The target is deoxyribose-phosphate aldolase from Legionella.

Target sequence: MTIESEYSQTLQCLERDPNQRIVSAEEILTLLDLTLLDTGADEQALSQFVEKITQYPVAAACVYPNHLLHLPRSLPLKRATVVNFPGGVQSLAAVEEDARRAIDEGQADEIDYVFPYTDYLKGKTAHALNHCRTLYQLCRNKQVGFKVILETGAFPSVETLYRACREIIEQGCDFLKTSTGKIAIGATPLAVFTLLKAIYDSNSACGIKVSGGVKQKSHALAFIHLAEYYLDKPVQKSWFRIGASSLLDELIQSP

Starting minibinder: MDEEERERRERLMNKKAYLYIKFYSLVLKYMEQQGDDDEEDLEELLEELEEAFEEFIENYDDDDDDDDLEEELDEILREIYEKFLS

Modelled complex:
């Protein structure tokens, strides 16, 4: 069965599922990696962001490395940042240095790493995978979570995306993450399905982070229902995250 | 808000989530057929398609016939896509 035919079959099952779980806005908040990735953010923007993560029980705060020290240390959330972001084209040495500084100086709990997908798609697959493995080992040695951003919208086919996901899981990762949010096509249900299939077929404890274009409760529910159906378990922040900047505001306005 | 009304609103939200999945299934089908790789044109097209979808969802009534929803959505999006190509 092709990936796309299995996807179509899954959608038909979802449409007819009489047991679709009702998921509250409060529960979705607990899955959220609240995101502020704006190099021009001033003190007011950062203060407003900190106010939100203080008031609402989000899973993580995701900011650029130079904003990590603005995050209160006392909050029961993960401090996430990005490296090799957004292009996935920095040298290994530069990415390693950025990661070490984010962890040692910035006190990051999680690193969202952009997979070198351009090199991978041009046929430098061993090169890209070795870089990914090196960053995984660095993060593991420092007890930091490691999420690998595929940039799913840049892949030419679901078969190529699936293969990359399987190979990345073999190198090691704690989450497969869909998108940077910096290109036109972010998270799509087919891309998310492809990541879920790679996780399932690998018999892996790897989680998934859905990011890029998730702006409304209905968008979040679509991905939650798909993940819960395919992996046959309820979502929780240990294996399912949503990366978003505006979704929190939408959730708190809806009763 | 009584329990019956809250349950109805939650079921409606689940249906909107399913329609969002169908929206992307349709969009990807159209784009696969054309092979367009101009990033600026793609971003503009997606913006128009997303706006049309949000209007469709805002007008969605729980009384609508489910058999016609996907066809109606497909007609709306296809018209935008074909006009964009011309």
């Amino acid at each position: 069965m092709t990936i796309e035919s299995e996807y179509s079959q899954t959608l038909q099952c979802l449409e007819r599922d009489p047991n679709q779980r009702i998921v509250s806005a409060e529960e979705i908040l607990t899955l959220l990696d609240l995101t502020l990735l704006d190099t021009g953010a001033d003190e007011q923007a950062l203060s407003q962001f900190v106010e939100k993560i203080t008031q609402y029980p989000v899973a993580a705060a995701c900011v650029y490395p130079n904003h990590l020290l603005h995050l209160p240390r006392s909050l029961p959330l993960k401090r996430a940042t990005v490296v090799n972001f957004p292009g996935g084209v920095q040298s290994l040495a530069a990415v390693e240095e950025d990661a070490r500084r984010a962890i040692d100086e910035g006190q990051a709990d999680e690193i969202d790493y952009v997979f070198p997908y351009t090199d991978y798609l041009k046929g430098k697959t061993a090169h890209a995978l070795n870089h990914c493995r090196t960053l995984y080992q660095l993060c593991r040695n420092k007890q930091v979570g490691f999420k690998v951003i595929l940039e799913t919208g840049a892949f030419p086919s679901v078969e190529t995306l699936y293969r990359a996901c399987r190979e990345i899981i073999e190198q090691g990762c704690d989450f497969l993450k869909t998108s940077t949010g910096k290109i036109a096509i972010g998270a799509t249900p087919l891309a998310v399905f492809t990541l879920l299939k790679a996780i399932y077929d690998s018999n892996s404890a790897c989680g998934i982070k859905v990011s890029g274009g998730v702006k409304q409760k209905s968008h979040a529910l679509a991905f939650i229902h798909l993940a819960e159906y395919y992996l046959d378990k309820p979502v929780q922040k240990s294996w399912f995250r949503i990366g978003a900047s505006s979704l929190l505001d939408e959730l708190i306005q809806s009763p | 808000m009584d329990e019956e009304e809250r349950e109805r609103r939650e079921r409606l939200m689940n249906k909107k989530a399913y329609l969002y999945i169908k929206f992307y299934s349709l969009v990807l089908k159209y784009m696969e057929q054309q092979g367009d790789d101009d990033e600026e044109d793609l971003e503009e097209l997606l913006e128009e398609l997303e706006e049309a979808f949000e209007e469709f969802i805002e007008n969605y009534d729980d009384d609508d016939d489910d058999d016609d929803l996907e066809e109606e959505l497909d007609e709306i999006l296809r018209e935008i896509y074909e006009k964009f190509l011309s």

All structures and binding effects described here were computed, not measured.

## N14Y and Y18H

The first variant made two substitutions in the binder's first helix: N14Y, where asparagine lay against target H225, and Y18H, where tyrosine hydrogen-bonded to target E15. Computed binding went down sharply. Y14 gained contacts, including hydrogen bonds to the backbone of target R21 and V23, but H18 touched E15 without bonding to it. That lost bond may have outweighed the gains.

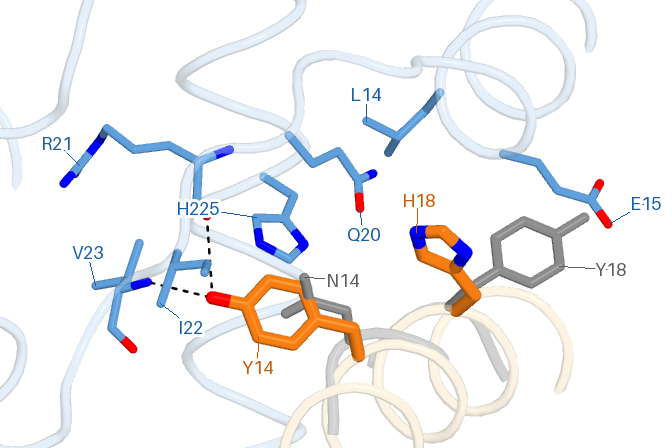
N14Y and Y18H near target E15, I22 and H225, with old side chains gray, new ones orange and target residues blue. The close-ups each come from a single predicted structure, whose polar contacts are dashed; a bond that most other predictions lack is treated as absent in the text.

## E10R, I21V, S25Y and L46I

Binder E10 touched target I22, I21 nestled among target L11, P189 and A222, S25 hydrogen-bonded to target Y7, and L46 met target A184. With E10R, I21V, S25Y and L46I, the variant scored far below the starting design. The shorter V21 no longer reached A222, Y25 lost the Y7 bond, and binder E39 lost its bond to the A184 backbone. Any of these could have contributed.

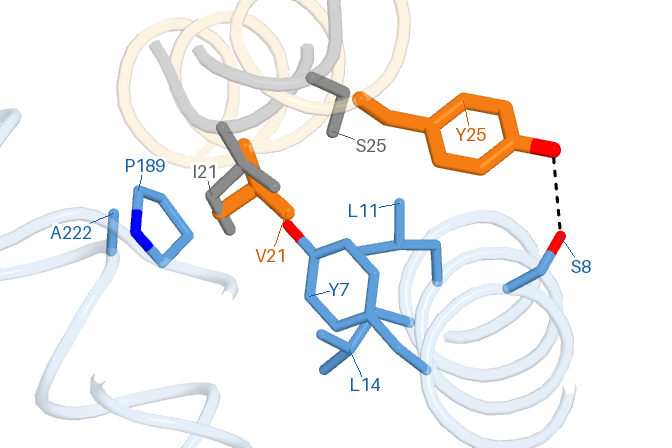
I21V and S25Y beside target Y7, L11, P189 and A222.

## R9Y, N14Q, Y18G and L46N

R9Y replaced an arginine that grazed target P255, while N14Q, Y18G and L46N altered the contacts with target H225, E15 and A184. The set was predicted to impair binding. Y9, Q14 and N46 all formed hydrogen bonds, but G18 left the interface and binder M13 slipped off target S218 and L221. The new polar contacts apparently did not repay the lost packing.

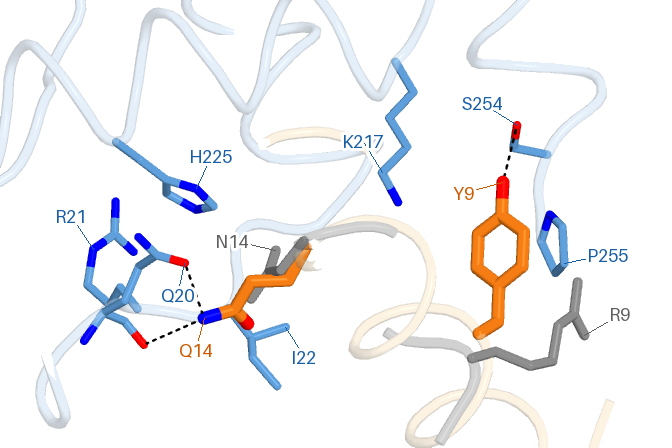
N14Q and R9Y with target Q20, H225, S254 and P255.

## E43R and I80A

E43R reversed a charge beside target A184, and I80A shortened a third-helix residue with no lasting target contact. Computed binding went up, and this became the working design. R43 still rested on A184, while binder S25 lost its bond to target Y7. Binder E32 no longer sat near the like-charged target E4, which may have helped, but the contacts offered no clear explanation.

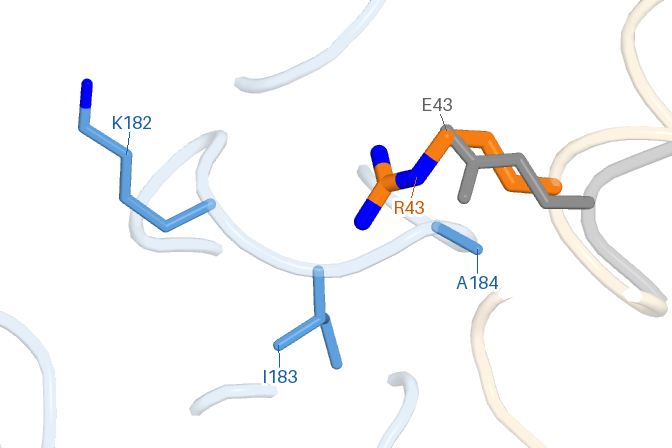
E43R next to target K182, I183 and A184.

## M31S and L46R

Binder M31 covered target I185, and L46 brushed target A184 and I185. After M31S and L46R, the modelled interface deteriorated badly. S31 lost touch with the target, and R46 lay on I185. This nonpolar loop residue was probably better served by methionine than by a charged neighbor.

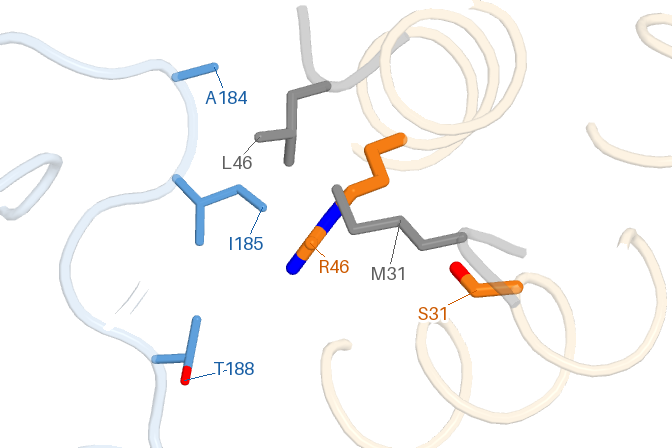
L46R and M31S around target A184, I185 and T188.

## Y24K, L42T, L46K and E70D

Y24K replaced a ring lying across target T188 and P189. L42T and L46K changed leucines skimming target A184, and E70D shortened an acid near target E15. The combination was predicted to be very damaging. K24 kept only P189, and D70 preserved the charge clash. Putting lysines against largely nonpolar loop surface was a plausible cost.

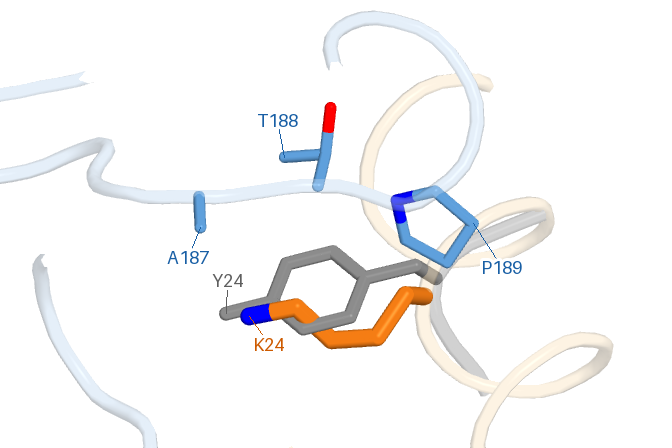
Y24K beside target A187, T188 and P189.

## Y20H, I21L, Y24I and L28R

Y20H, I21L, Y24I and L28R ran along the binder's first helix. The original residues had touched target H219 and F223, the L11/P189/A222 patch, T188 and P189, and L190, respectively. This variant scored far below the working design and could not be placed reliably on the target. Reshaping so much hydrophobic surface at once probably spoiled the fit.

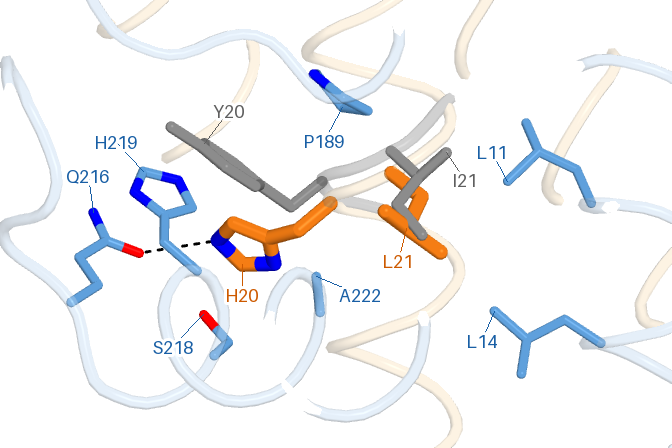
I21L and Y20H among target L11, P189, H219 and A222.

## Y20L, E39I, L42Y and E70K

Y20L removed the ring against target H219 and F223, and E39I removed the acid bonded to the target's A184 backbone. L42Y enlarged a marginal A184 contact, and E70K reversed the charge near target E15. Computed binding fell steeply, again with no dependable binding position. Isoleucine's side chain cannot hydrogen-bond, and leucine offers less surface than tyrosine, so either could have mattered.

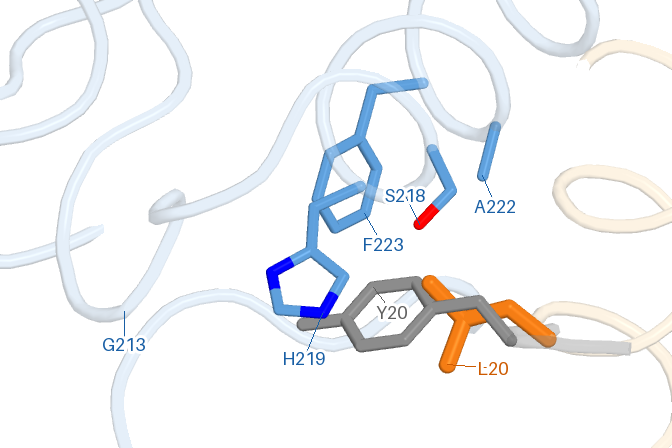
Y20L facing target H219, A222 and F223.

## N14L and Y24M

N14L changed the binder's contact with target H225, and Y24M its contact with target T188 and P189. The pair was predicted to be tolerated, with no clear gain, and was not kept. L14 turned to target I22, while M24 held both of the tyrosine's partners. A flexible nonpolar chain seemed able to stand in for that ring.

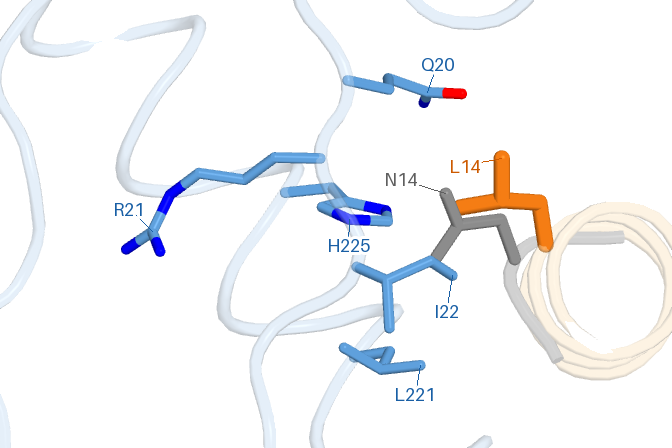
N14L near target Q20, I22 and H225.

## A17M and L28M

Binder A17 sat against target S218, L221 and A222, and L28 against target L190. With A17M and L28M, computed binding stayed about level, so the working design stood. M17 gave up S218 but reached target H225, and M28 moved to target I185. Binder Y18 lost its bond to target E15, so gains and losses may have cancelled.

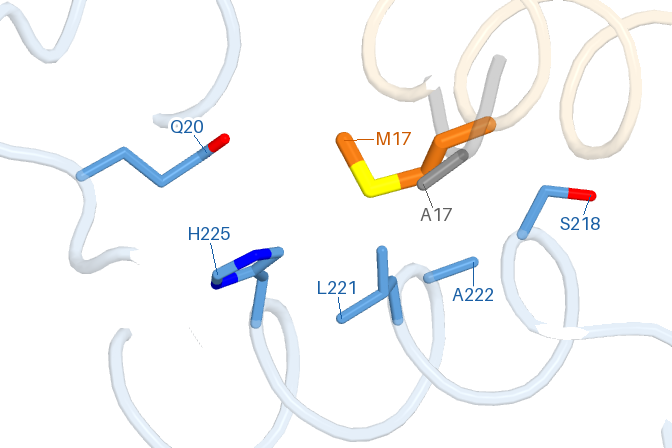
A17M with target S218, L221, A222 and H225.

## M13S, Y24E, E50V and E70Y

M13S shortened a side chain spanning target K217, S218 and L221, and Y24E put an acid at target T188 and P189. E50V changed a residue without stable contacts, and E70Y removed the charge near target E15. The modelled interface deteriorated greatly. S13 only grazed the target, E24 kept just P189, and binder L28 and M31 lost their partners. Reduced hydrophobic packing was the likely cause.

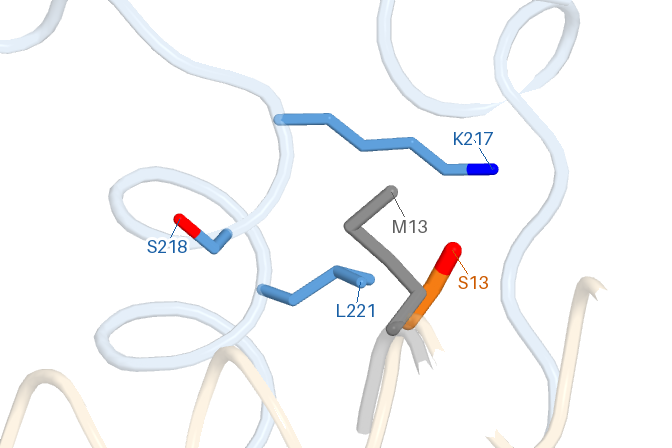
M13S beside target K217, S218 and L221.

## N14L, Y18R, S25D and I57E

N14L and Y18R revisited the contacts with target H225 and E15. S25D replaced a serine by then only brushing target Y7 and L11, and I57E changed a residue off the interface. Together they were predicted to improve binding, and all four entered the working design. L14 settled on target I22, R18 formed a salt bridge with E15, D25 hydrogen-bonded to Y7, and E57 just reached target Q216. Since N14L had been in a neutral pair earlier, the two polar pairings were attractive explanations, though neither was isolated.

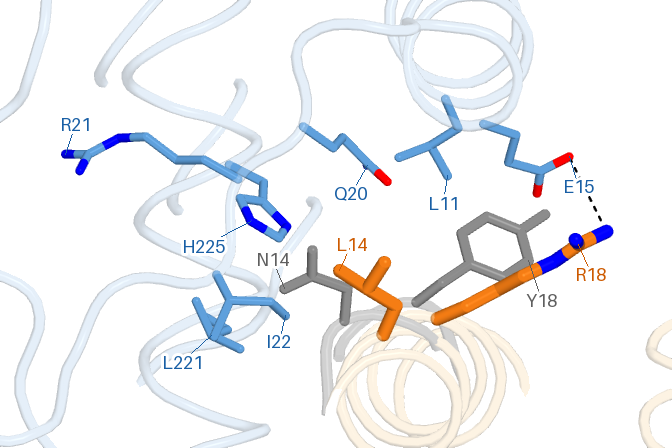
N14L and Y18R near target E15, I22 and H225.

## E10R, R18M, D25Y and R43D

E10R changed the contact with target I22, and R18M the salt bridge to target E15. D25Y replaced the partner of target Y7, and R43D an arginine now bonded to the backbone of target K182. Computed binding dropped heavily, and the binder's placement became uncertain. Disrupting three polar links together may have been responsible.

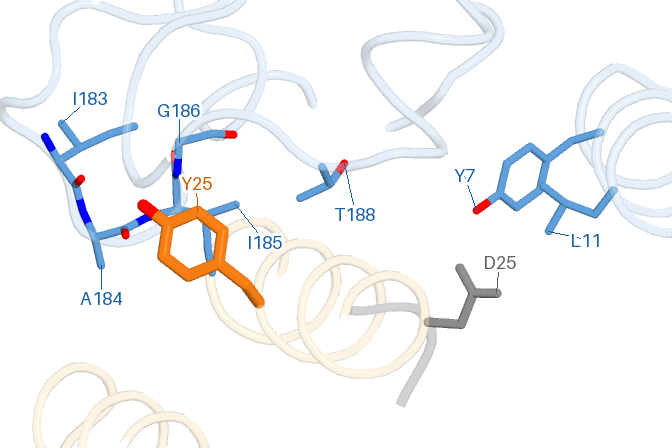
D25Y, overlaid on the earlier design's pose, near target Y7, L11 and T188.

## E10P, I21K, Y24F and E39Y

E10P, I21K and Y24F altered first-helix residues touching target I22, the L11/P189/A222 patch, and T188 and P189. E39Y replaced the acid held against target I183 and A184. The variant scored well below the working design, by a large margin. The binder adopted a different pose, with none of the four in steady contact. Proline disrupts helices and lysine is costly to bury, making both suspects.

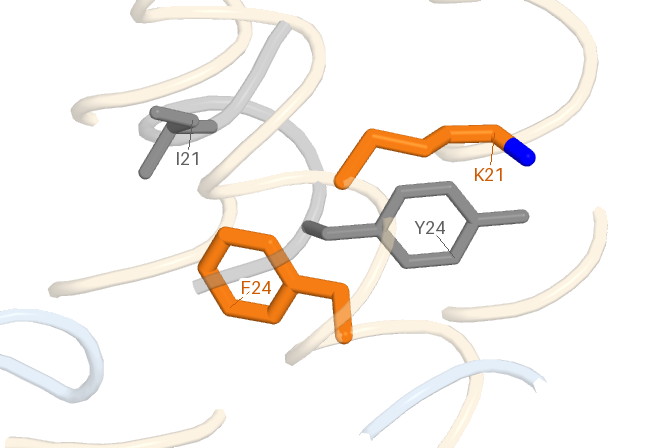
I21K and Y24F, with the old binder overlaid on the new pose and no target residue near enough to draw.

## A17M and F53N

A17M enlarged the alanine facing target L221 and A222, and F53N changed a second-helix residue with no persistent target contact. The pair was predicted to be damaging. M17 again added target H225, and N53 stayed off the interface, so the contacts did not explain the decline. Losing phenylalanine may have weakened the binder's own packing.

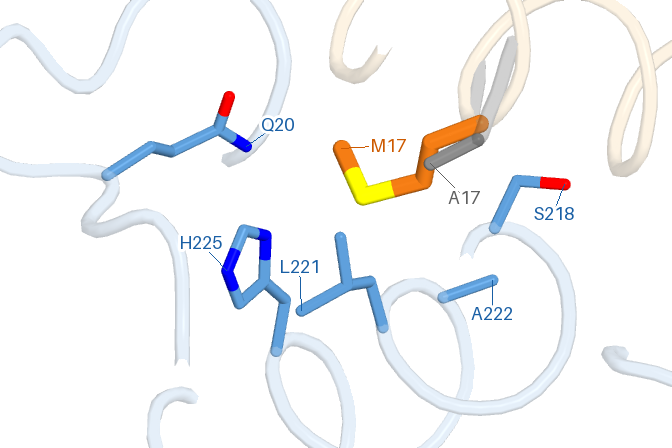
A17M against target L221, A222 and H225.

## E10D, A17M, Y24M and E70R

E10D shortened the acid on target I22, A17M and Y24M returned to target L221/A222 and T188/P189, and E70R replaced the acid near target E15. This set was predicted to be advantageous and was kept. D10 and M24 retained their partners, M17 added target H225, and R70 formed a salt bridge with E15. Binder K16 also gained a hydrogen bond to target Q216. Both methionines had appeared before without a gain, so turning repulsion into attraction at E15 may have helped, although E70K had been part of a low-scoring variant.

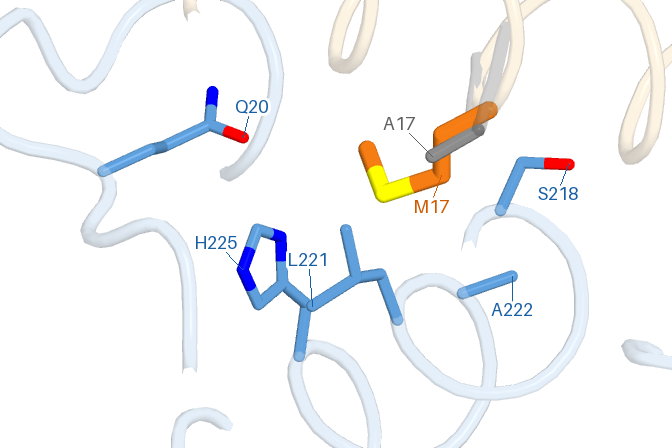
A17M amid target Q20, L221, A222 and H225.

## What the predictions favor

That last variant was the best overall, with a confidently modelled interface and computed binding far above the start. It carried E10D, N14L, A17M, Y18R, Y24M, S25D, E43R, I57E, E70R and I80A.

Final sequence: MDEEERERRDRLMLKKMRLYIKFMDLVLKYMEQQGDDDEEDLRELLEELEEAFEEFEENYDDDDDDDDLREELDEILREAYEKFLS

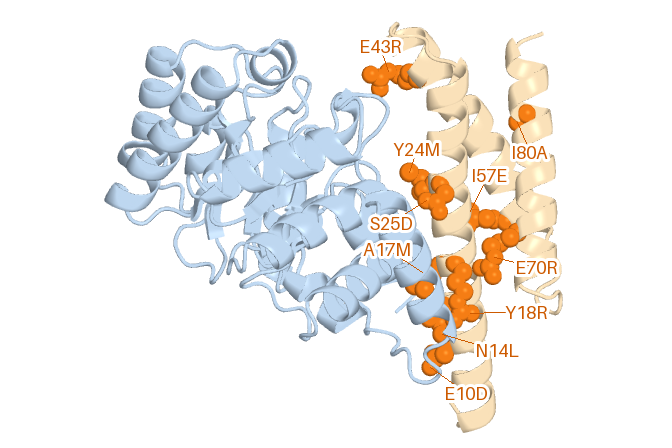
The final complex, with the target pale blue, the binder pale orange and substituted side chains as orange spheres.

The predictions favor a largely hydrophobic face on the binder's first helix: M13 on target K217, S218 and L221, Y20 on target H219 and F223, and I21 among target L11, P189 and A222. Binder position 24 suits tyrosine or methionine over target T188 and P189. Binder L28, M31 and L46 cover target L190, I185 and A184, respectively. Leucine at binder position 14 and methionine at 17 fit, though neither showed a benefit of its own.

Around that face, the models favor arginines at binder positions 18 and 70 near target E15, with R70 holding the salt bridge in the final design. They also favor acids at binder positions 25 and 39, bonding to target Y7 and the A184 backbone.

They disfavor shrinking binder M13, I21 or M31, replacing Y20, putting charges at positions 21, 24, 28 or 46, and placing tyrosine at 25. Every variant combined substitutions, so these preferences for single positions remain inferences.